# Binding an anti-sigma factor antagonist with a nanobody

How does a protein grip a surface where exposed backbone, hydrocarbon and charge lie side by side? Polar groups that give up water need new partners, nonpolar groups need a close fit, and neighbouring charges have to be reconciled. Our target, an anti-sigma factor antagonist from Actinomadura, poses this problem where a strand runs beside a helix. The binder is a nanobody, a single antibody domain with three variable loops, CDR1 to CDR3.

Target sequence: MTSADRPAPPTGLSRERRPGATVVALRGELDMATAPALREALRIALRDPGALVVIDLADVTFCDASGLALLVGTRRRTEREGAAVVLAAPRPHLARLLEISGLDRYFSVHRTVEAAGLAGPGGGSAAA

Starting nanobody: QVQLVESGGGSVQPGESLRLSCQASGRLSSLNQVAWYRQAPGKQRELVARIKSDGRTNYGDSAWGRFTISRDNTRNTVYLQMTSLNVEDTAVYYCNGINMNRGRDIIINMYWGRGTQVTVSS

Computed backbone of the complex, before any changes:
Amino acid sequence: MTSADRPAPPTGLSRERRPGATVVALRGELDMATAPALREALRIALRDPGALVVIDLADVTFCDASGLALLVGTRRRTEREGAAVVLAAPRPHLARLLEISGLDRYFSVHRTVEAAGLAGPGGGSAAA
Amino acid sequence: QVQLVESGGGSVQPGESLRLSCQASGRLSSLNQVAWYRQAPGKQRELVARIKSDGRTNYGDSAWGRFTISRDNTRNTVYLQMTSLNVEDTAVYYCNGINMNRGRDIIINMYWGRGTQVTVSS
């Protein structure tokens, strides 16, 4: 199987610890159907999160109000443990939803995981 | 990749019993947990019951005392035995499986069935 023929990964998440950040990549739909199970998966993935968590949204294919609530709740929980939370790589639909809801001012949102890791905790506009 | 197929849904009267089945296409033992969720129209999907690979079970508040989750690894099937059904149990019931690889990095893969309708009405 070549990389061009690789099947799409299942819904879920992947957590990778990097120098200076924990990266959690979400996959699939964030909605009323998936949010309760994803919330539990995020609790597991974000134990001892370090100083910075990057939520990588590149593979999030759909998000509604329940999905946004999942992201907000995840930030609140993780910040109580002393870690900043930033978002990276939302697809255009999700980026627009963050803007319309005003959550692009609540979250620090970056084009790439690399940019999010360099910007660090701080919220709002990162250096371009 | 694991496929999950639910069956056993249907229409019953209050007080009756129903058994749901969730059959896995791969080895059931490869899943760290299997759970039943349910969703009524307009509501968020909620946990009904889960069974972990070590046999431990957990039940959602709506199911406690009335429902039993069990697994049969030989048949690659997880069951939900539902008793004392009432109208509030009307929903689509979904099987959920989680495969988890742990280590320095974590990978969690979730698999969902397409659901089976349970309707409780007089």
């Amino acid at each position: 199987m070549t990389s061009a023929d690789r099947p799409a990964p299942p819904t879920g998440l992947s957590r990778e610890r990097r120098p200076g950040a924990t990266v959690v990549a979400l996959r699939g739909e964030l909605d009323m159907a998936t949010a309760p199970a994803l919330r539990e998966a995020l609790r597991i993935a974000l134990r001892d999160p370090g100083a910075l968590v990057v939520i990588d949204l590149a593979d999030v294919t759909f998000c509604d109000a329940s999905g946004l609530a999942l992201l907000v709740g995840t930030r609140r929980r993780t910040e109580r443990e002393g870690a900043a939370v930033v978002l990276a790589a939302p697809r255009p639909h999700l980026a627009r939803l963050l803007e319309i809801s005003g959550l692009d001012r609540y979250f620090s949102v970056h084009r790439t995981v690399e940019a999010a890791g360099l910007a660090g905790p701080g919220g709002g506009s990162a250096a371009a | 990749q694991v496929q999950l197929v639910e069956s056993g849904g249907g229409s019953v009267q209050p007080g009756e019993s129903l058994r749901l089945s969730c059959q896995a296409s791969g080895r059931l033992s490869s899943l760290n947990q299997v759970a039943w969720y349910r969703q009524a129209p307009g509501k968020q999907r909620e946990l009904v019951a889960r069974i972990k690979s070590d046999g431990r079970t957990n039940y959602g508040d709506s199911a406690w005392g009335r429902f039993t989750i069990s697994r049969d690894n030989t048949r690659n099937t997880v069951y939900l035995q539902m008793t004392s059904l009432n109208v509030e149990d009307t929903a689509v019931y979904y099987c959920n499986g989680i495969n988890m690889n742990r280590g320095r990095d974590i990978i969690i893969n979730m698999y969902w069935g397409r659901g089976t309708q349970v309707t409780v009405s007089s």

Residues are numbered sequentially along each chain, without an antibody numbering scheme. All structures and binding outcomes here are computed, and none is measured.

At the start, the binder's CDR3 lies along the target's strand. Binder residues Ile106, Ile108 and Met110 form backbone-to-backbone hydrogen bonds with target Arg15, Leu13 and Thr11, respectively, while the binder's framework rests against the target around Met32 to Ala37. Every mutation is made in the binder, and each mutant is compared with the working design, the best so far.

## 1. p.Ile107Pro and p.Ile108Asp

Against the starting design, the p.Ile107Pro and p.Ile108Asp mutant loses on predicted affinity.

Binder Ile107 only grazes the target, whereas Pro107 makes a backbone hydrogen bond to target Ser14. Asp108 forms a salt bridge with target Arg27, but gives up isoleucine's packing on Leu13 and Ala41 and its backbone hydrogen bonds to Leu13 and Arg27. The pose shifts, and binder Arg45 loses its backbone bond with target Met32. The new contacts apparently cannot repay these losses, though neither mutation can be blamed alone.

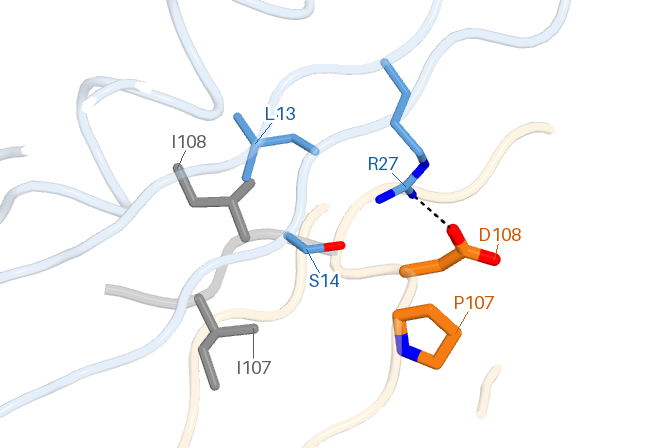
The p.Ile107Pro and p.Ile108Asp sites near target Leu13, Ser14 and Arg27, with the old binder laid onto the new pose, old side chains gray, new ones orange and target residues blue. These views use one predicted model apiece and draw its polar contacts as dashes; some don't hold up in repeat predictions, and the text doesn't count them.

## 2. p.Ile106Ser and p.Ile108Phe

Modelled with the target, the p.Ile106Ser and p.Ile108Phe mutant appears to be a much weaker binder.

Both positions keep their backbone bonds. Ser106 adds a hydrogen bond to target Arg15, and Phe108 reaches beyond Leu13 and Ala41 to Ile44 and Ala45. These contacts do not explain the decline. Lost hydrocarbon at 106 or an awkward ring at 108 could each contribute.

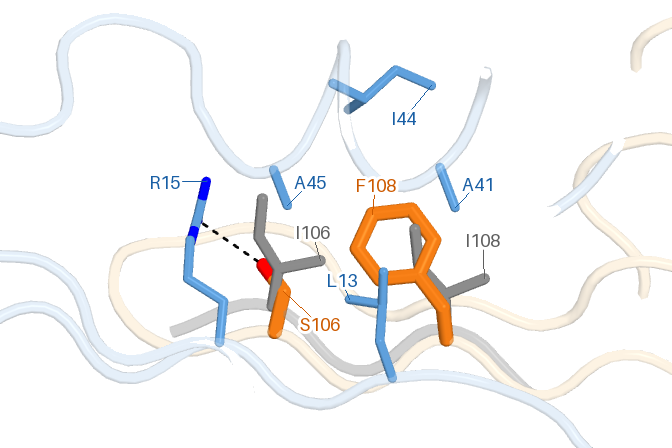
The p.Ile106Ser and p.Ile108Phe sites with target Leu13, Arg15, Ala41, Ile44 and Ala45.

## 3. p.Asn109Val

The predicted effect of p.Asn109Val on affinity is strongly detrimental.

Binder Asn109 packs on target Pro10 and hydrogen-bonds to Arg27. Valine has no polar side-chain group to offer arginine, but the mutant yields no reliable pose, so we cannot establish that this is the cause.

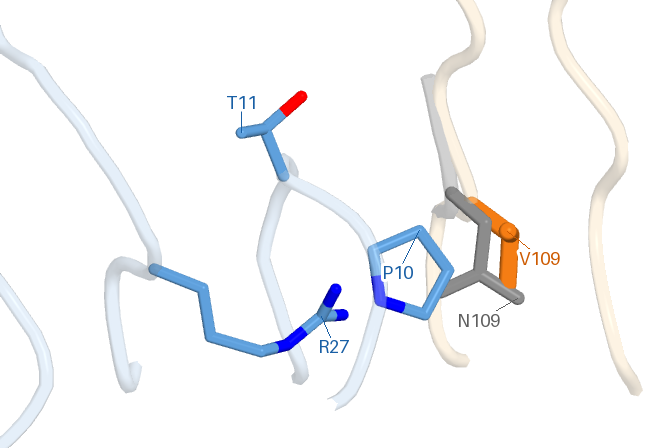
The p.Asn109Val mutant laid onto the earlier pose, near target Pro10, Thr11 and Arg27.

## 4. p.Ile106Pro

The next change is p.Ile106Pro, and the computed outcome is a steep decline in binding.

Binder Ile106 packs on target Arg15 and pairs with its backbone. Proline lacks an amide hydrogen and restricts backbone angles, so it plausibly disrupts that pairing. The modelled complex is too uncertain to show this directly.

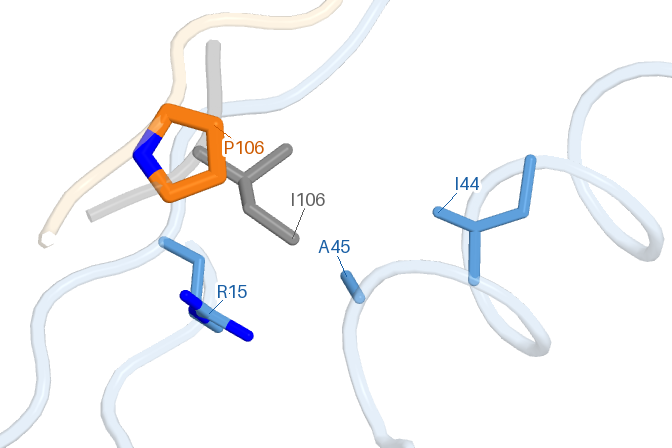
The p.Ile106Pro site with target Arg15, Ile44 and Ala45.

## 5. p.Ile108His and p.Asn109His

With p.Ile108His and p.Asn109His, binding is predicted to be far looser than in the working design.

Polar rings replace both the isoleucine that packs on target Leu13 and Ala41 and the asparagine that bonds to Arg27. No dependable pose emerges, and the two effects cannot be separated.

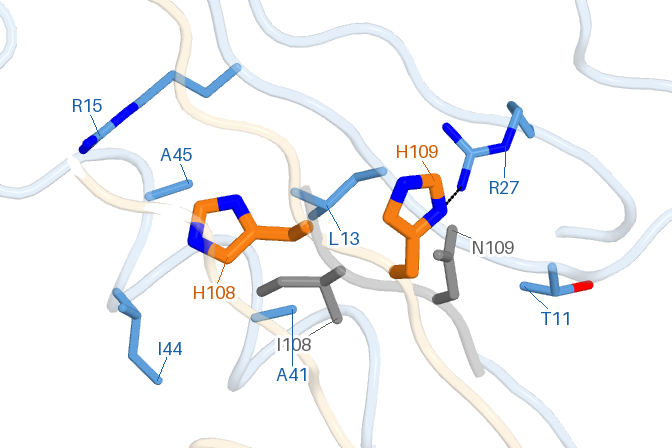
The p.Ile108His and p.Asn109His sites near target Thr11, Leu13, Arg27 and Ala41.

## 6. p.Ile108Tyr

Against the working design, p.Ile108Tyr loses heavily on predicted affinity.

Tyr108 retains the backbone bonds and the packing on target Leu13 and Ala41, yet binder Trp112, in the framework, loses its contact with target Ala37. A large ring may sit poorly between strand and helix and disturb the neighbouring fit. That reading also suits the phenylalanine and histidine mutants, but only here is position 108 changed alone.

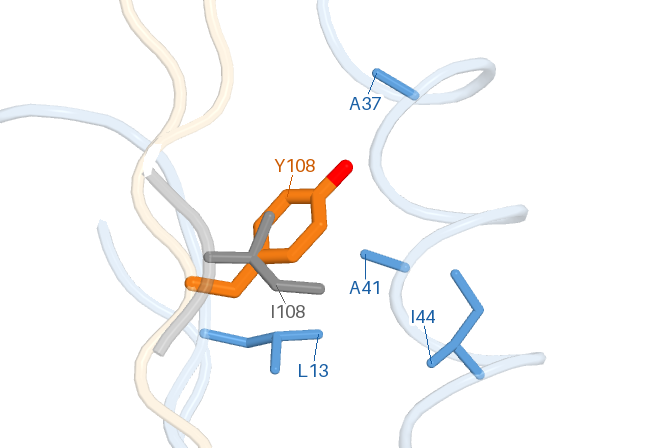
The p.Ile108Tyr site with target Leu13, Ala37, Ala41 and Ile44.

## 7. p.Ile106Glu

In the modelled complex, p.Ile106Glu seemingly makes a much weaker binder.

A carboxylate might be expected to suit target Arg15, on which binder Ile106 packs, but the mutant finds no convincing pose. Arginine has a hydrocarbon stem, and target Ile44 and Ala45 lie nearby, so this spot may prefer nonpolar cover to a charged partner.

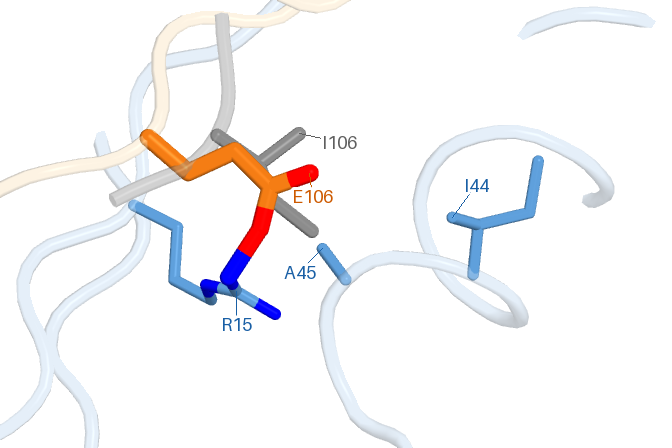
The p.Ile106Glu site beside target Arg15, Ile44 and Ala45.

## 8. p.Asp105Ile

The expected effect of p.Asp105Ile on affinity is strongly beneficial.

Binder Asp105 hydrogen-bonds to the backbone of target Arg17, but it also lies against Glu16, placing two acids together. Ile105 gives up the hydrogen bond and keeps the packing. Meanwhile, binder Arg104 trades its backbone bond to target Arg15 for a salt bridge with Glu16. Relief of charge repulsion is a likely reason for the gain. The working design now carries Ile105.

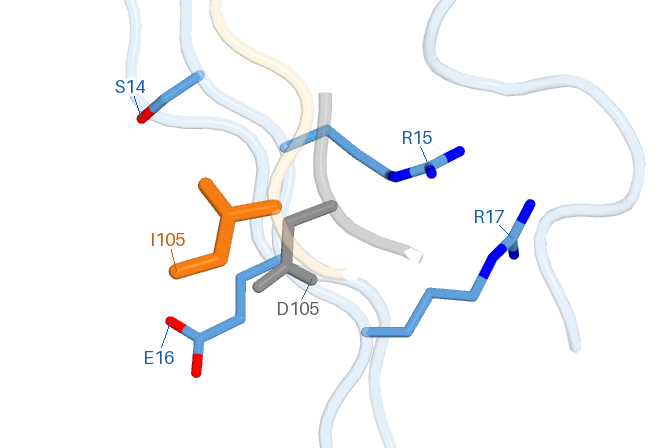
The p.Asp105Ile site with target Ser14, Arg15, Glu16 and Arg17.

## 9. p.Asn109Arg

Introducing p.Asn109Arg brings a sharp decline in computed binding.

Binder Asn109 hydrogen-bonds to target Arg27, and the mutation puts a long, positive side chain beside that positive partner. Repulsion or crowding is plausible, although there is no trustworthy pose to inspect.

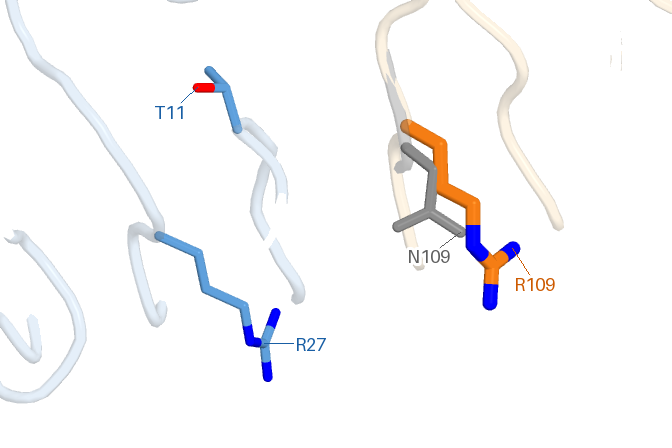
The p.Asn109Arg site near target Thr11 and Arg27.

## 10. p.Lys52Tyr and p.Ile106Leu

The mutant with p.Lys52Tyr and p.Ile106Leu is predicted to bind more tightly than the working design.

In CDR2, Lys52 has no steady contact, and Tyr52 merely brushes target Glu40 and Arg43. Leu106 preserves the backbone bond and packing with target Arg15 and also reaches Ala45, while binder Ile108 gains contact with target Ile44. Fuller nonpolar packing on the helix may explain the gain, but neither mutation is tested alone. Both are carried forward.

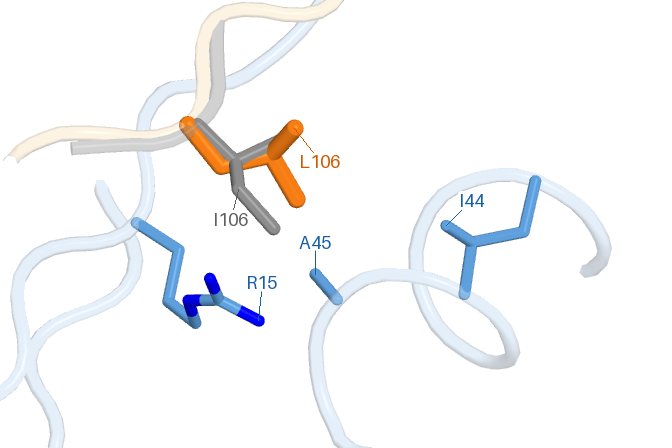
The p.Ile106Leu site with target Arg15, Ile44 and Ala45.

## 11. p.Asn109Asp

Against the working design, p.Asn109Asp ties on predicted affinity.

Asp109 still packs on target Pro10, and the hydrogen bond to Arg27 becomes a salt bridge. Stripping water from a charged group is costly, which may cancel the added attraction. The working design keeps Asn109.

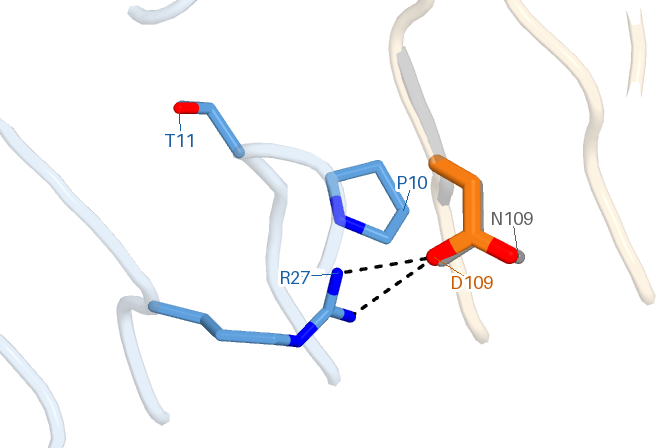
The p.Asn109Asp site with target Pro10, Thr11 and Arg27.

## 12. p.Asn99Arg, p.Met100Ile and p.Met110Leu

Modelled with the target, the p.Asn99Arg, p.Met100Ile and p.Met110Leu mutant appears to be a stronger binder.

Position 99 has no steady target contact before or after. Ile100 packs on target Ile44, as methionine does, and Leu110 keeps the backbone bond with Thr11 and the packing on Thr11, Ala37 and Leu38. Binder Gln33, in CDR1, newly touches target Glu40. Branched side chains are less flexible than methionine and may pay less to settle into place, but the credit cannot be divided. All three mutations join the working design.

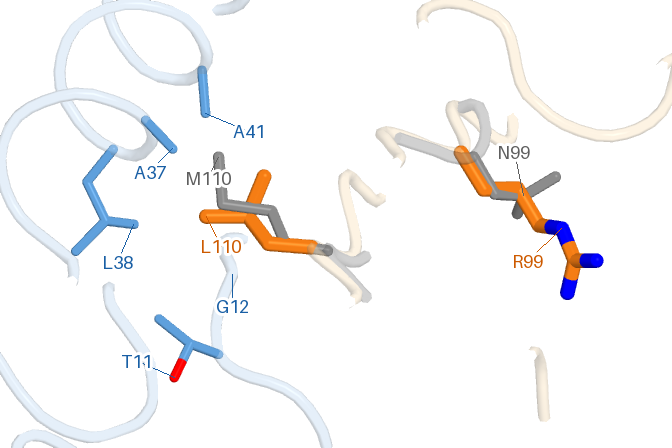
The p.Met110Leu and p.Asn99Arg sites, shown with target Thr11, Gly12, Ala37, Leu38 and Ala41.

## 13. p.Tyr52Asn and p.Asn109Ile

For p.Tyr52Asn with p.Asn109Ile, essentially no effect on affinity is expected.

Asn52 loses tyrosine's light touch on the target. Ile109 makes only glancing contact with target Pro10, Thr11 and Arg27, without the hydrogen bond, and binder Tyr111 comes off Pro10. A new salt bridge between binder Arg50 and target Glu40 may compensate. The bond to Arg27 is evidently dispensable in this setting, so its loss is an incomplete explanation for the earlier valine result. Neither mutation is kept.

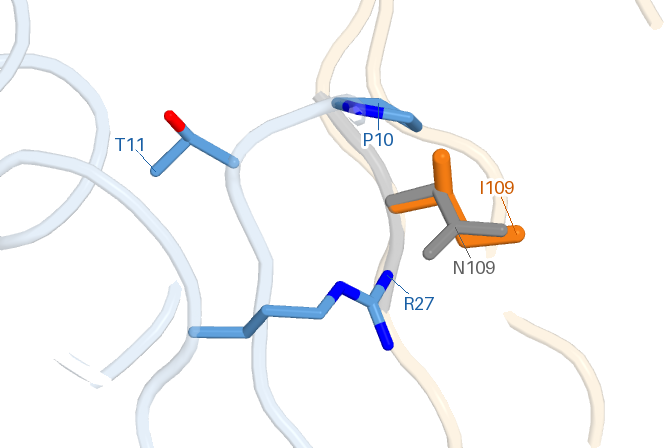
The p.Asn109Ile site near target Pro10, Thr11 and Arg27.

## 14. p.Leu106Tyr

With p.Leu106Tyr, the computed outcome for binding is about unchanged.

Tyr106 keeps the backbone bond and packing with target Arg15 but loses contact with Ala45. Its ring can presumably cover arginine much as leucine does, and the Ala45 contact seems not to be essential. Leu106 stays.

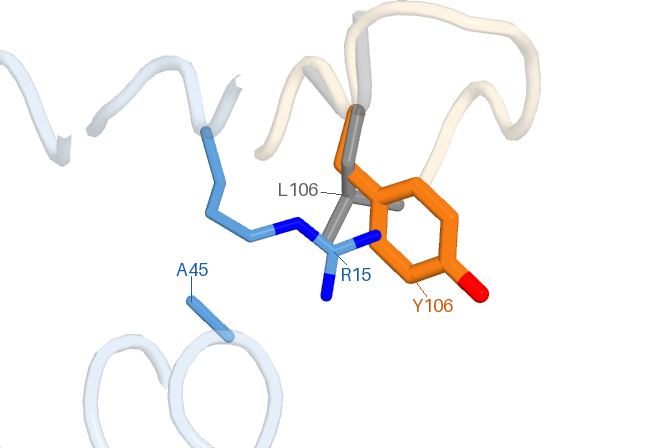
The p.Leu106Tyr site with target Arg15 and Ala45.

## 15. p.Ile105Tyr

The p.Ile105Tyr mutant is predicted to be roughly indistinguishable from the working design.

Both side chains pack on target Glu16, and binder Arg102 now comes close to the like-charged target Arg15. That two such different neutral residues serve equally supports the inference that removing aspartate's charge matters more than exact shape. Ile105 stays.

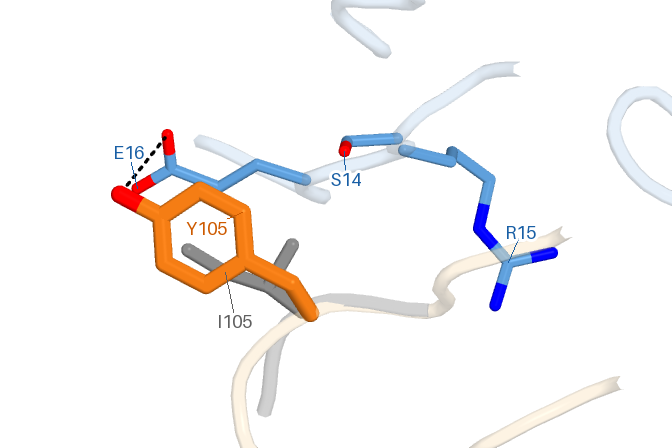
The p.Ile105Tyr site with target Ser14, Arg15 and Glu16.

## 16. p.Arg102Asn, p.Arg104Ile and p.Leu110Arg

Against the working design, the p.Arg102Asn, p.Arg104Ile and p.Leu110Arg mutant loses by a wide margin on predicted affinity.

In the working design, Arg102 and Arg104 only skim target Ile44 and Arg15, respectively, whereas Leu110 packs on Thr11, Ala37 and Leu38. Placing a charge in that largely nonpolar spot is the natural suspect. With three mutations and no reliable pose, it remains a suspicion.

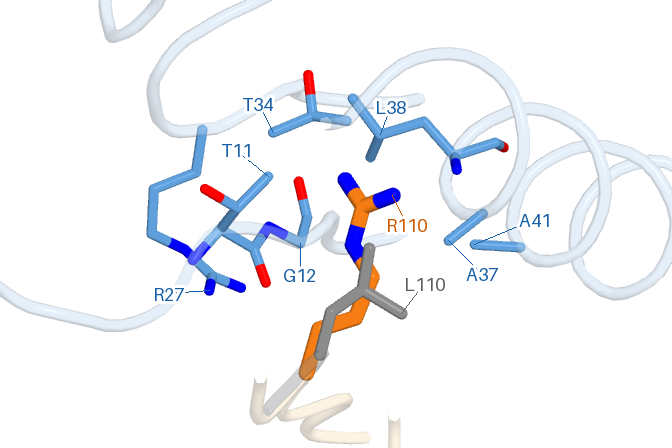
The p.Leu110Arg site, with the mutant laid onto the earlier pose, near target Thr11, Arg27, Ala37 and Leu38.

## What this target asks of a binder

The best design is mutant 12, which carries p.Lys52Tyr, p.Asn99Arg, p.Met100Ile, p.Asp105Ile, p.Ile106Leu and p.Met110Leu. It is predicted to bind far better than the start, and its interface is modelled with confidence.

Final nanobody: QVQLVESGGGSVQPGESLRLSCQASGRLSSLNQVAWYRQAPGKQRELVARIYSDGRTNYGDSAWGRFTISRDNTRNTVYLQMTSLNVEDTAVYYCNGIRINRGRILIINLYWGRGTQVTVSS

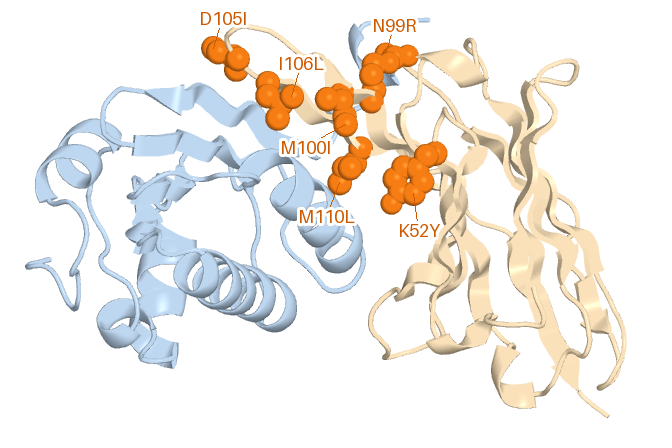
The whole final complex, with the target pale blue, the binder pale orange and side chains that differ from the start as orange spheres.

The predictions favor a CDR3 that pairs its backbone with target Arg15, Leu13 and Thr11 through binder positions 106, 108 and 110, whose nonpolar side chains also reach the helix. Position 106 accepts leucine, isoleucine or tyrosine. Position 108 does best with isoleucine, against target Leu13, Ala41 and Ile44, and position 110 suits leucine or methionine, against Ala37 and Leu38.

Around this core, they favor a neutral residue such as isoleucine or tyrosine at 105, beside target Glu16, and asparagine or aspartate at 109, facing Arg27, with isoleucine tolerated there in one combination. Binder Ile100 covers target Ile44, Tyr111 rests on Pro10, and Gln33 and Arg50 meet Glu40. Framework residues Tyr37, Gln44, Arg45 and Trp112 contact the target between Met32 and Ala37, though none of them is varied.

The predictions argue against aspartate at 105, proline or glutamate at 106, aromatic rings at 108, and arginine or valine at 109. Charge at 108 or 110 is also suspect, on the weaker evidence of combined mutations. Overall, they favor intact backbone pairing and well-fitted hydrocarbon over adding charged partners for the target's arginines.